A minibinder against a Pseudomonas nucleoside-diphosphate-sugar epimerase

A tryptophan on one of the target's helices marked one end of this binding site, which ran past a strand near the N-terminus to the loop that follows it. The target was a nucleoside-diphosphate-sugar epimerase from Pseudomonas, possibly a single domain of it, and the binder had 83 residues. All structures and binding outcomes described here came from computational prediction, not from measurement.

Target sequence: MDIAFCCLGTTIKQAGSQDAFKAVDLDMVTAFASRARELGARHLLVISAVGADPQSSTFYNRVKGEMEQALRAQGWPQLTIARPSLLVGSRPETRWVEQLAAPIAKLIPGKYGAIEACHLARALWRLALEEQNGERIVESDELRKLGK

Starting binder: EEEEEVEELLEEVEEELEELVEEAVEEVGDEEDAEFIRAKAVIILELLKMSKNKKNIKTMLHLLRIAKKRRNYYFPFSLFLSN

The predicted pose of the binder on its target:
């Protein structure tokens, strides 16, 4: 059974521009998915984000929504779209944490720690083993339950 | 035997992935982005561990080496698992 996991993604800051962000989070994602289809994958699991919506007023959420639409158009036998809240660095409000005093920040372990990433991986693996046709969108609360 | 060989290959993947991540983290210069990159690496490694498939692990090892040579810090964060 051939399965493809797409964990591609960047931040607008890492990419350096909105256009560079789209090149990764939309174009590279759809290119990987197309290649995986050519190689025989029947199930694609993709990491999207909470708030993904092609009609969103925020650029980040709009690109994630556009990515989801592009994958739907590829006609996957089974498509799982995971929308986790961890790995989100795109909202202006989340930058408030960067303004904490430096000494306090050094004492706090990373906010996106290995434990939360392991939980998401476990959830994705469990979803990959489910047999169902069509599309499944898994929101962050369900992902947390599946990853425990 | 087969299980021992899988563990050795996973150790090689972990080493190559860690090196790639260190290079990528140095380029971003921002701790939040660095944590994002590290989280993706953990996800990929854990999925490979759960697959326990020698062929898929060898394929990832090859891709990691190509990504390091080409300085492509995005491509390795996708995974194709075949039987």
């Amino acid at each position: 059974m051939d399965i493809a996991f797409c964990c591609l993604g960047t931040t607008i800051k890492q990419a350096g521009s909105q256009d560079a962000f789209k090149a990764v989070d939309l174009d590279m994602v759809t290119a990987f998915a197309s290649r995986a289809r050519e190689l025989g994958a029947r199930h694609l699991l993709v990491i999207s984000a909470v708030g993904a919506d092609p009609q969103s007023s925020t650029f980040y959420n709009r690109v994630k929504g556009e990515m989801e639409q592009a994958l739907r158009a590829q006609g996957w036998p089974q498509l799982t779209i995971a929308r986790p809240s961890l790995l989100v660095g795109s909202r202006p409000e989340t930058r408030w944490v960067e303004q904490l005093a430096a000494p306090i920040a050094k004492l706090i372990p990373g906010k996106y720690g290995a434990i939360e990433a392991c939980h998401l991986a476990r959830a994705l693996w469990r979803l990959a083993l489910e047999e169902q046709n069509g599309e499944r969108i898994v929101e962050s609360d369900e992902l947390r339950k599946l990853g425990k | 035997e087969e299980e021992e060989e899988v563990e050795e290959l996973l150790e090689e993947v972990e080493e190559e992935l860690e090196e790639l991540v260190e290079e990528a983290v140095e380029e971003v210069g921002d701790e939040e982005d660095a944590e994002f990159i590290r989280a993706k690496a953990v996800i990929i490694l854990e999925l490979l561990k759960m697959s326990k498939n020698k062929k898929n692990i060898k394929t990832m090892l090859h891709l990691l080496r190509i990504a390091k040579k080409r300085r492509n810090y995005y491509f390795p964060f996708s995974l194709f698992l075949s039987n």

The binder laid its second helix across the target helix bearing W125, and its C-terminal strand paired with the target's strand from I3 to C6. Each variant was made from the best design so far, called the template, and compared with it. All edits were to the binder.

1. Y74→K changed a loop residue ahead of the binder's strand, whose ring had rested on target T10, Q14, V24 and M28. Predicted binding was reduced, and the template was kept. The lysine touched only target A15, and binder F77 stopped packing against target L8. A flexible, charged chain probably could not replace the ring on nonpolar V24 and M28, and a new salt bridge between binder E35 and target R95 did not compensate.

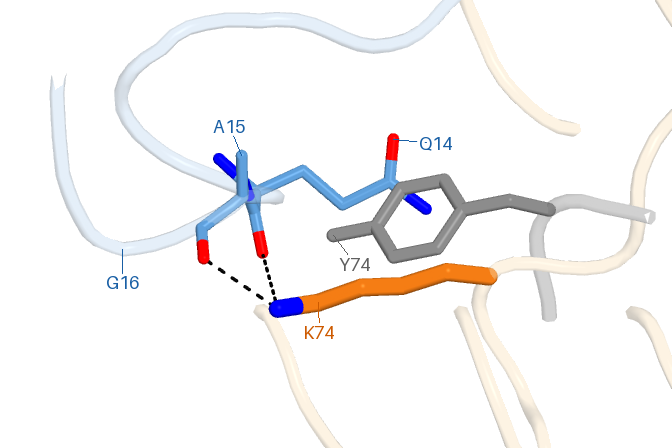
Y74→K near target Q14, A15 and G16, with the old binder laid onto the new pose, the old side chain gray, the new one orange and the target's residues blue. In every panel, a dashed line is a polar contact in that particular model; some don't hold up in repeat predictions, and the text doesn't count them.

2. E46→N shortened a side chain on the second helix that had lain against target C118 and A121. The edit was predicted to be neutral and was not adopted. The asparagine only grazed those residues, suggesting that neither the glutamate's charge nor its packing contributed much.

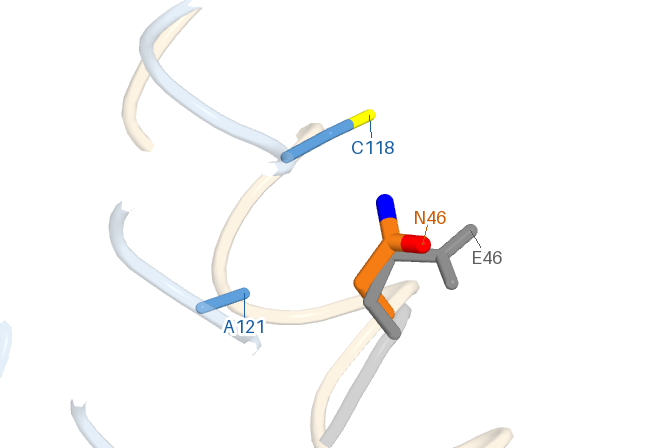
E46→N beside target C118 and A121.

3. F80→P replaced a ring on the binder's strand that had contacted target D2, A36, L39 and A41. This was predicted to be deleterious, so the template stood. The proline reached only target M1. Binder L81 gained a backbone hydrogen bond with target D2, but binder F77 and L79 lost their packing on target L8 and F5. Proline is short and suits strands poorly, so it probably both vacated the ring's pocket and disturbed its neighbours.

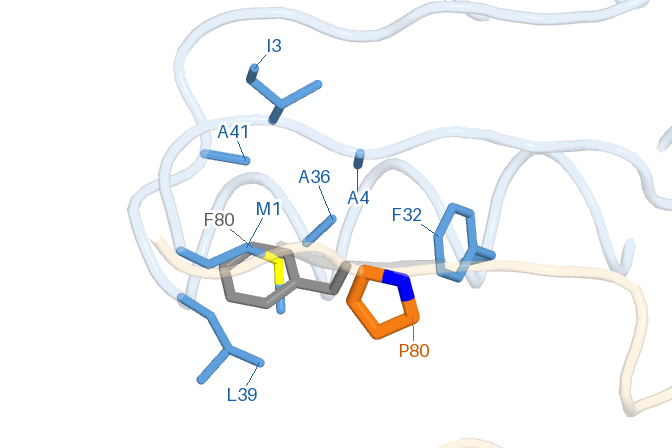
F80→P with target M1, I3, A4, F32, A36, L39 and A41.

4. F36→Y added a hydroxyl to a ring on the second helix that had covered target G9, T10, T11 and L87. Predicted binding was unchanged, and the phenylalanine stayed. The tyrosine covered the same residues, its hydroxyl apparently finding room but no useful partner.

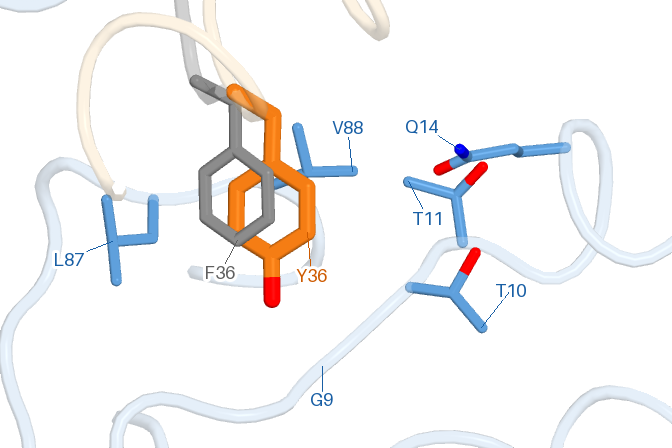
F36→Y with target G9, T10, T11, Q14, L87 and V88.

5. F80→Y added a hydroxyl to the strand's ring, which had sat among target D2, A36, L39 and A41. Predicted binding was improved, and this variant became the template. The tyrosine kept that packing and added hydrogen bonds to target D2 and to the backbone of target L39 and A41. The pocket seemed to offer polar partners just beyond the ring, which phenylalanine had no means of using.

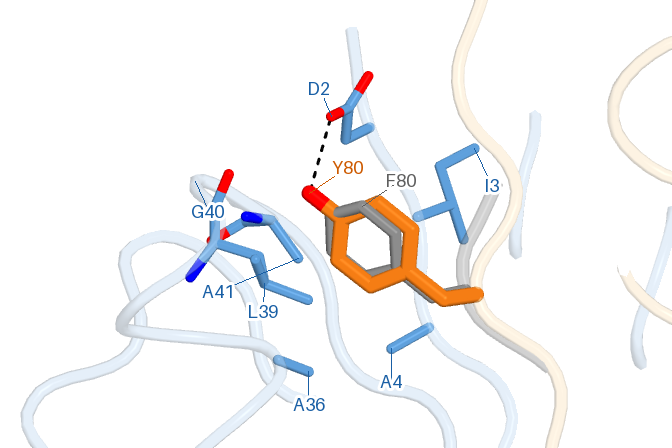
F80→Y with target D2, I3, A4, A36, L39, G40 and A41.

6. L81→A trimmed a strand residue that had packed against target F5 and W125 while pairing its backbone with target I3. Predicted binding was sharply reduced, and the leucine was retained. The alanine preserved the pairing but reached neither aromatic ring. Binder F77 and S78 also came away from target L8, and binder Y80 lost its hydrogen bond to target D2, although binder K40 gained contacts with target C7 and L8. The leucine probably anchored the strand by filling a hydrophobic space that a methyl group left open.

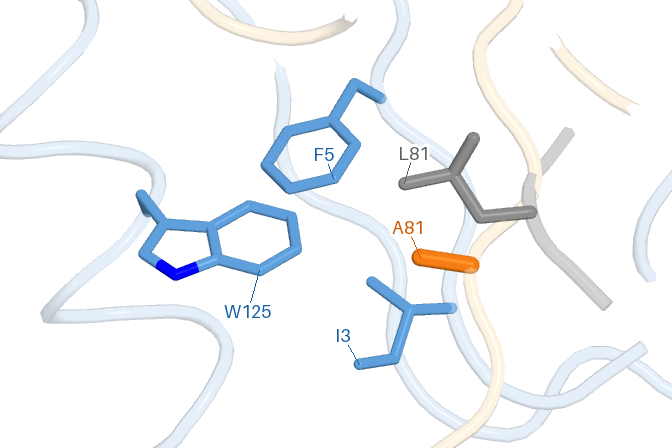
L81→A with target I3, F5 and W125.

7. I37→V removed a carbon from a residue of the second helix that had leaned on target Q14. The predicted effect was deleterious, and the edit was dropped. The valine scarcely reached Q14, and binder D33 lost a hydrogen bond to that residue's backbone, while binder I43 gained packing on target I47. The isoleucine's extra length was probably needed to meet this target loop.

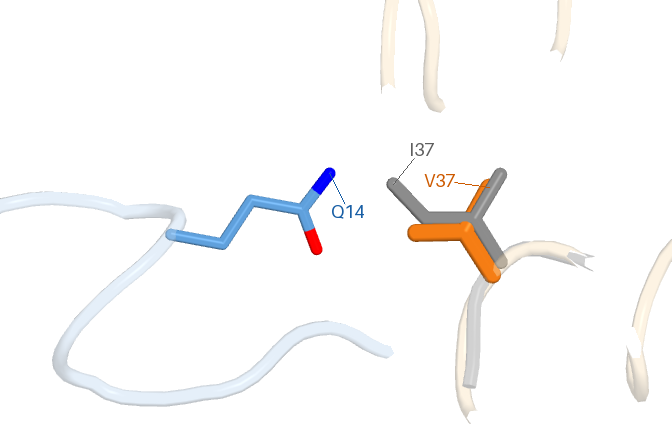
I37→V beside target Q14.

8. A41→V, L47→R and F77→L were made together. On the second helix, binder A41 had had no steady contact with the target, and L47 had packed against target F5, A121, L124 and W125. In the loop, binder F77 had rested on target L8 and made backbone hydrogen bonds with C7 and L8. Predicted binding was greatly reduced, and the template was kept. The variant could not be placed on the target with confidence. Forcing a charged arginine into a hydrophobic patch was a plausible cause, but the edits were not separated.

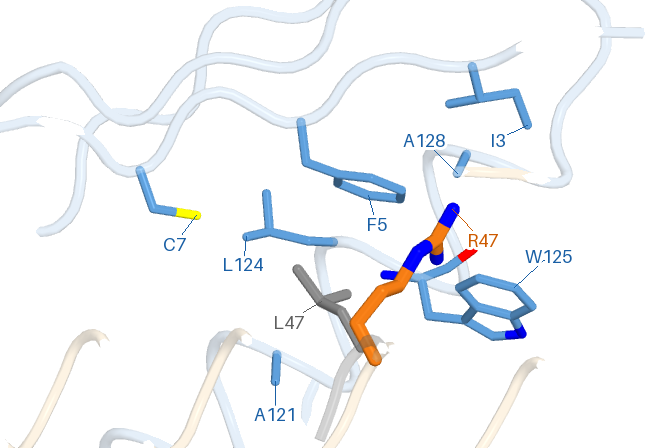
L47→R with target I3, F5, C7, A121, L124, W125 and A128, the variant laid onto the earlier design's pose.

9. M50→W enlarged a residue of the second helix that had stretched across target A121, R122 and W125. It was predicted to be strongly deleterious and was not carried forward. The new ring touched only target W125. Methionine's flexible chain could probably follow the surface of the target helix in a way that a broad, rigid indole could not.

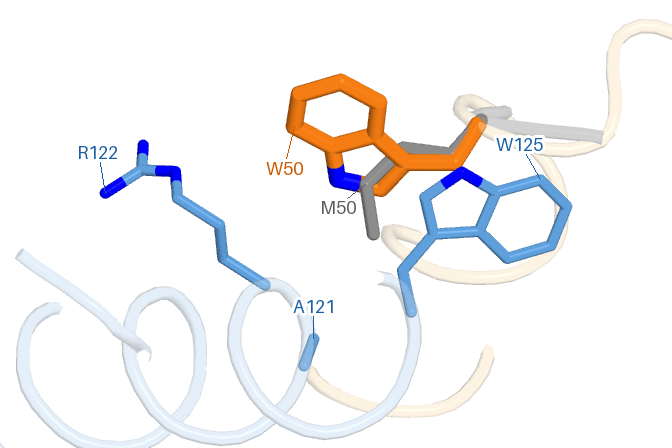
M50→W against target A121, R122 and W125.

10. Y80→I replaced the strand tyrosine, which had packed on target D2, A36, L39 and A41 and hydrogen-bonded to D2 and the backbone of L39 and A41. Predicted binding was reduced, leaving the tyrosine in place. The isoleucine contacted target M1, F32 and A36 and made none of those hydrogen bonds. Taken with the proline result, this suggested that the pocket needed a ring's reach, with a hydroxyl as a further benefit.

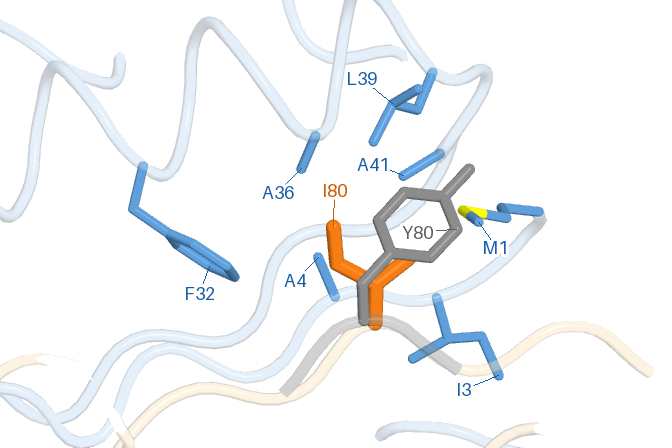
Y80→I with target M1, I3, A4, F32, A36, L39 and A41.

11. S78→L put a larger, nonpolar side chain at a strand position where serine had touched target L8 and F32. The edit was predicted to be beneficial and entered the template. The leucine kept those contacts and extended to target C6 and M28. Binder K40 and Y74 gained packing on target G9 and L8 respectively, while binder D33 lost its hydrogen bond to the backbone of target Q14. The small, polar serine had probably left a hydrophobic hollow underfilled.

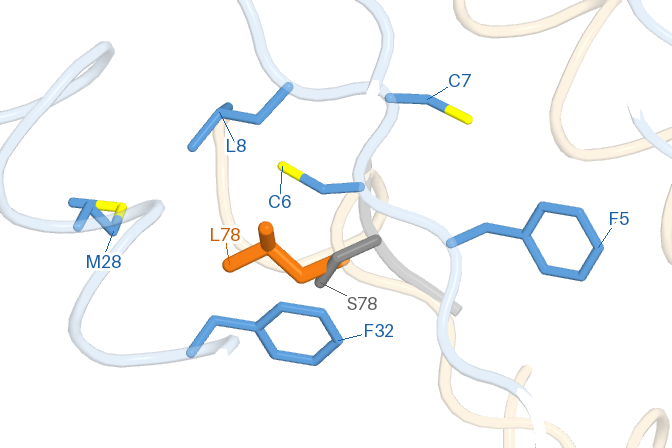
S78→L among target F5, C6, C7, L8, M28 and F32.

12. L79→Y changed the next strand residue, which had both packed on target F5 and paired with its backbone. Predicted binding was greatly reduced, and the template stood. The tyrosine kept both interactions, so its own contacts did not explain the result. Nearby, binder Y74 and L78 left target M28 and binder Y80 lost its bond to the backbone of target A41, while the strand's end gained packing on target M1, I3 and A4. The larger ring may have shifted how the strand sat.

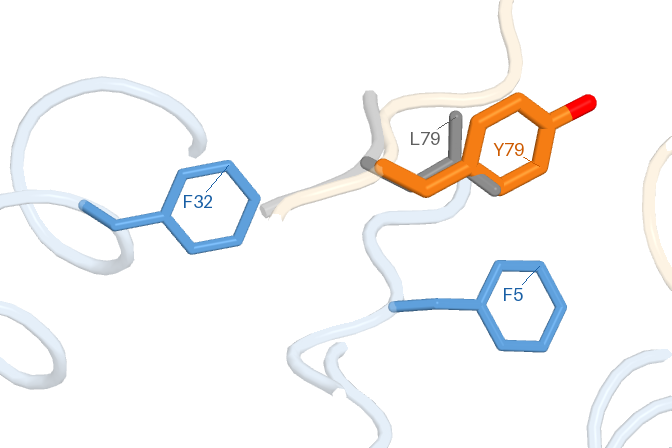
L79→Y with target F5 and F32.

13. K40→R exchanged basic residues on the second helix, where the lysine had touched target G9 and hydrogen-bonded to its backbone. This left predicted binding unchanged, and the variant was set aside. The arginine kept both interactions and added packing on target L8, while binder L78 lost contact with target M28. Either long, basic side chain seemed able to serve this loop.

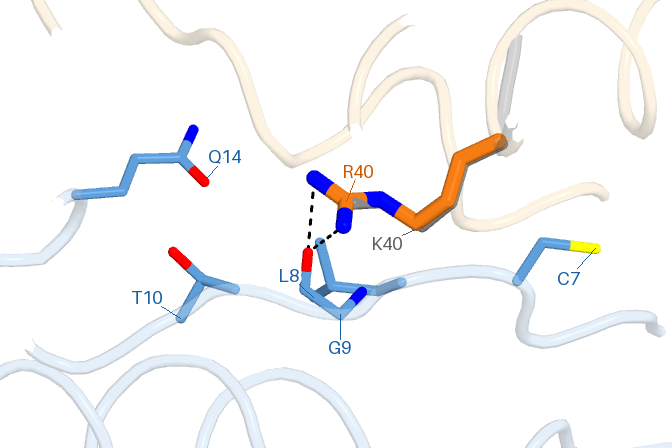
K40→R with target C7, L8, G9, T10 and Q14.

14. G29→Y, F77→I and S82→R were combined, all in binder loops. G29 and S82 had only brushed target K13 and D2 respectively, whereas F77 had packed on target L8 and made backbone hydrogen bonds with C7 and L8. The combination was predicted to be strongly deleterious and was discarded. Binder Y29 found no steady contact, R82 formed a salt bridge with target D2, and I77 merely skimmed target F5, C6 and C7. Losing the backbone bonds at position 77 may have loosened the strand, though removing a loop glycine could also have contributed.

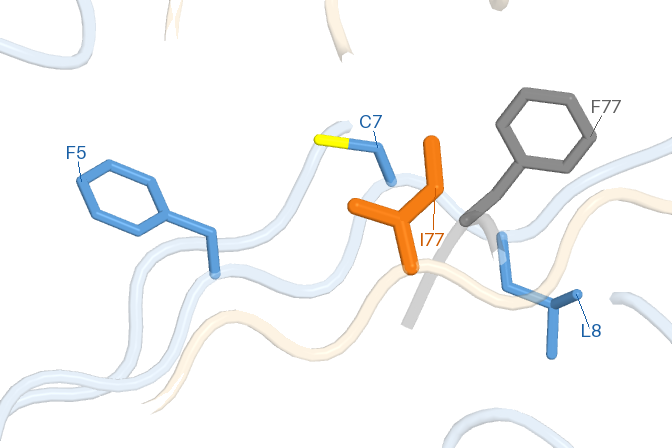
F77→I with target F5, C7 and L8.

15. K40→F, I43→T and L47→Q altered one face of the second helix. Binder K40 had bonded to the backbone of target G9, I43 had packed on target C7, A117, L120 and A121, and L47 on target F5, A121 and W125. Predicted binding was severely reduced, so the template was retained. No reliable bound arrangement emerged. The edits removed a hydrogen-bond donor and made hydrophobic positions polar, and any of them could have been responsible.

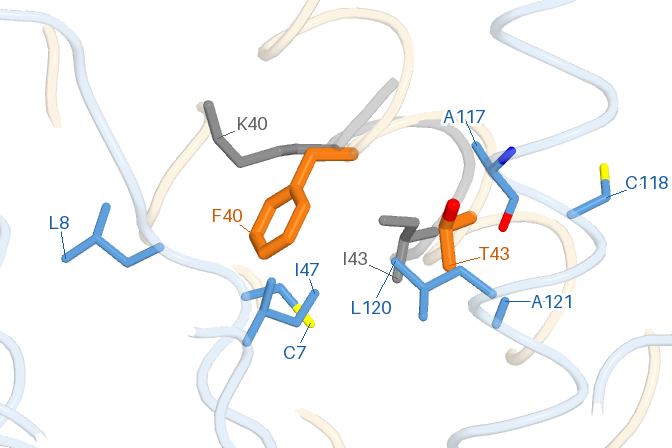
K40→F and I43→T with target C7, L8, I47, A117, C118, L120 and A121, the variant laid onto the earlier design's pose.

16. F36→Q, K40→R and F75→A were introduced together. On the second helix, binder F36 had covered target G9, T10, T11 and L87, and K40 had bonded to the backbone of target G9. Binder F75, in a loop, had made no steady contact. Predicted binding was improved, and all three edits joined the template. The glutamine traded the ring's packing for a hydrogen bond to the backbone of target L87. The arginine packed on target L8 and G9 and bonded to the backbone of C7, despite lying near the like charge of target K64. The alanine stayed clear of the target. Because K40→R alone had been predicted to be neutral, the gain probably required at least one of the other edits, but none could be credited individually.

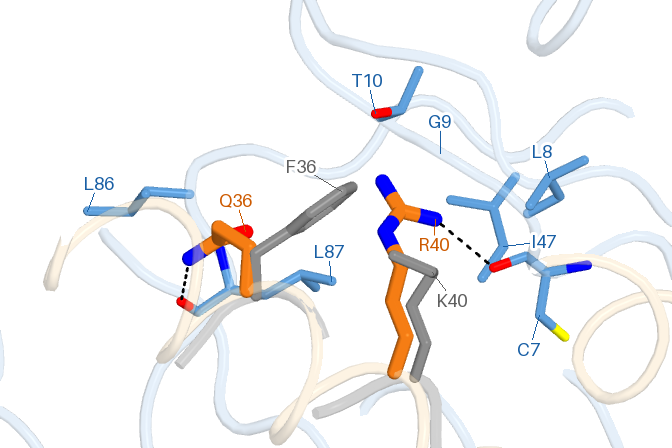
K40→R and F36→Q with target C7, L8, G9, T10, I47, L86 and L87.

17. V42→I lengthened a residue of the second helix that had touched target S90 and A117. It was predicted to be neutral, and the valine stayed. The isoleucine also reached target G89, but this extra packing at the edge of the site apparently added little.

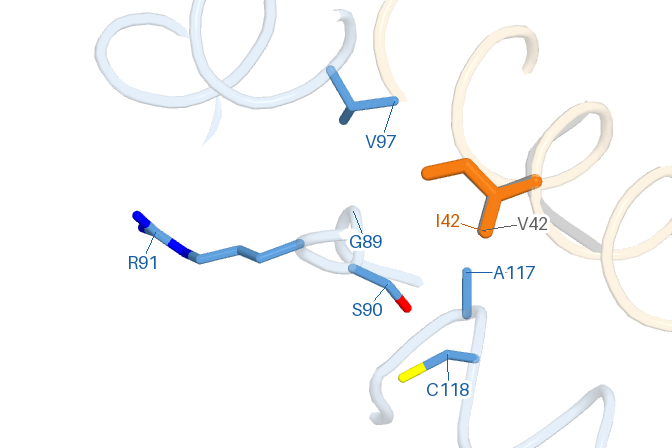
V42→I with target G89, S90, R91, V97, A117 and C118.

The best design was variant 16, which carried F36→Q, K40→R, F75→A, S78→L and F80→Y. Its predicted binding was greatly improved over the start, and its interface was modelled with confidence.

Final binder: EEEEEVEELLEEVEEELEELVEEAVEEVGDEEDAEQIRARAVIILELLKMSKNKKNIKTMLHLLRIAKKRRNYYAPFLLYLSN

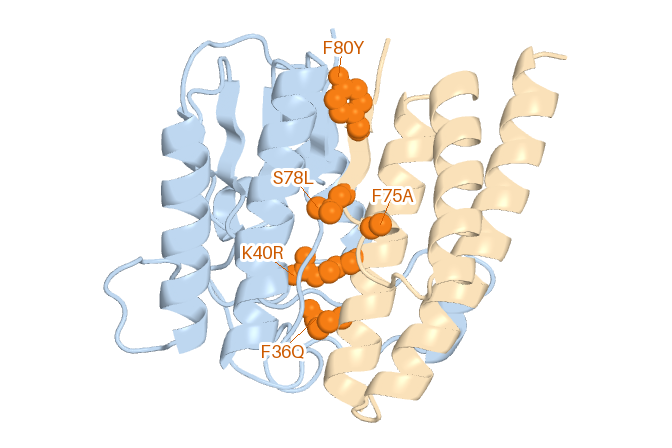
The whole final complex, with the target pale blue, the binder pale orange and the side chains that differ from the start as orange spheres.

For this target, the predictions favored a binder strand paired with the target's backbone from I3 to L8 and held by well-fitted side chains. These were leucine at binder position 78 against target C6, L8 and F32, leucine at 79 against target F5, and leucine at 81 against target F5 and W125. Tyrosine at 80 both filled its pocket and bonded to target D2 and the backbone of L39 and A41. Ahead of the strand, tyrosine at 74 was preferred to lysine.

On the second helix, the predictions favored isoleucine at 37 against target Q14 and flexible methionine at 50 along target A121, R122 and W125. Glutamine at 36 and arginine at 40, both bonding to target backbone, were favored as a set with alanine at 75. Binder I43, L47 and F77 appeared worth keeping, although they were only changed alongside other residues. Positions 42 and 46 tolerated the modest edits tried. The predictions argued against shrinking 37 or 81, removing the aromatic ring at 80, placing large rings at 50 or 79 and, less certainly, putting polar or charged side chains at 43 and 47.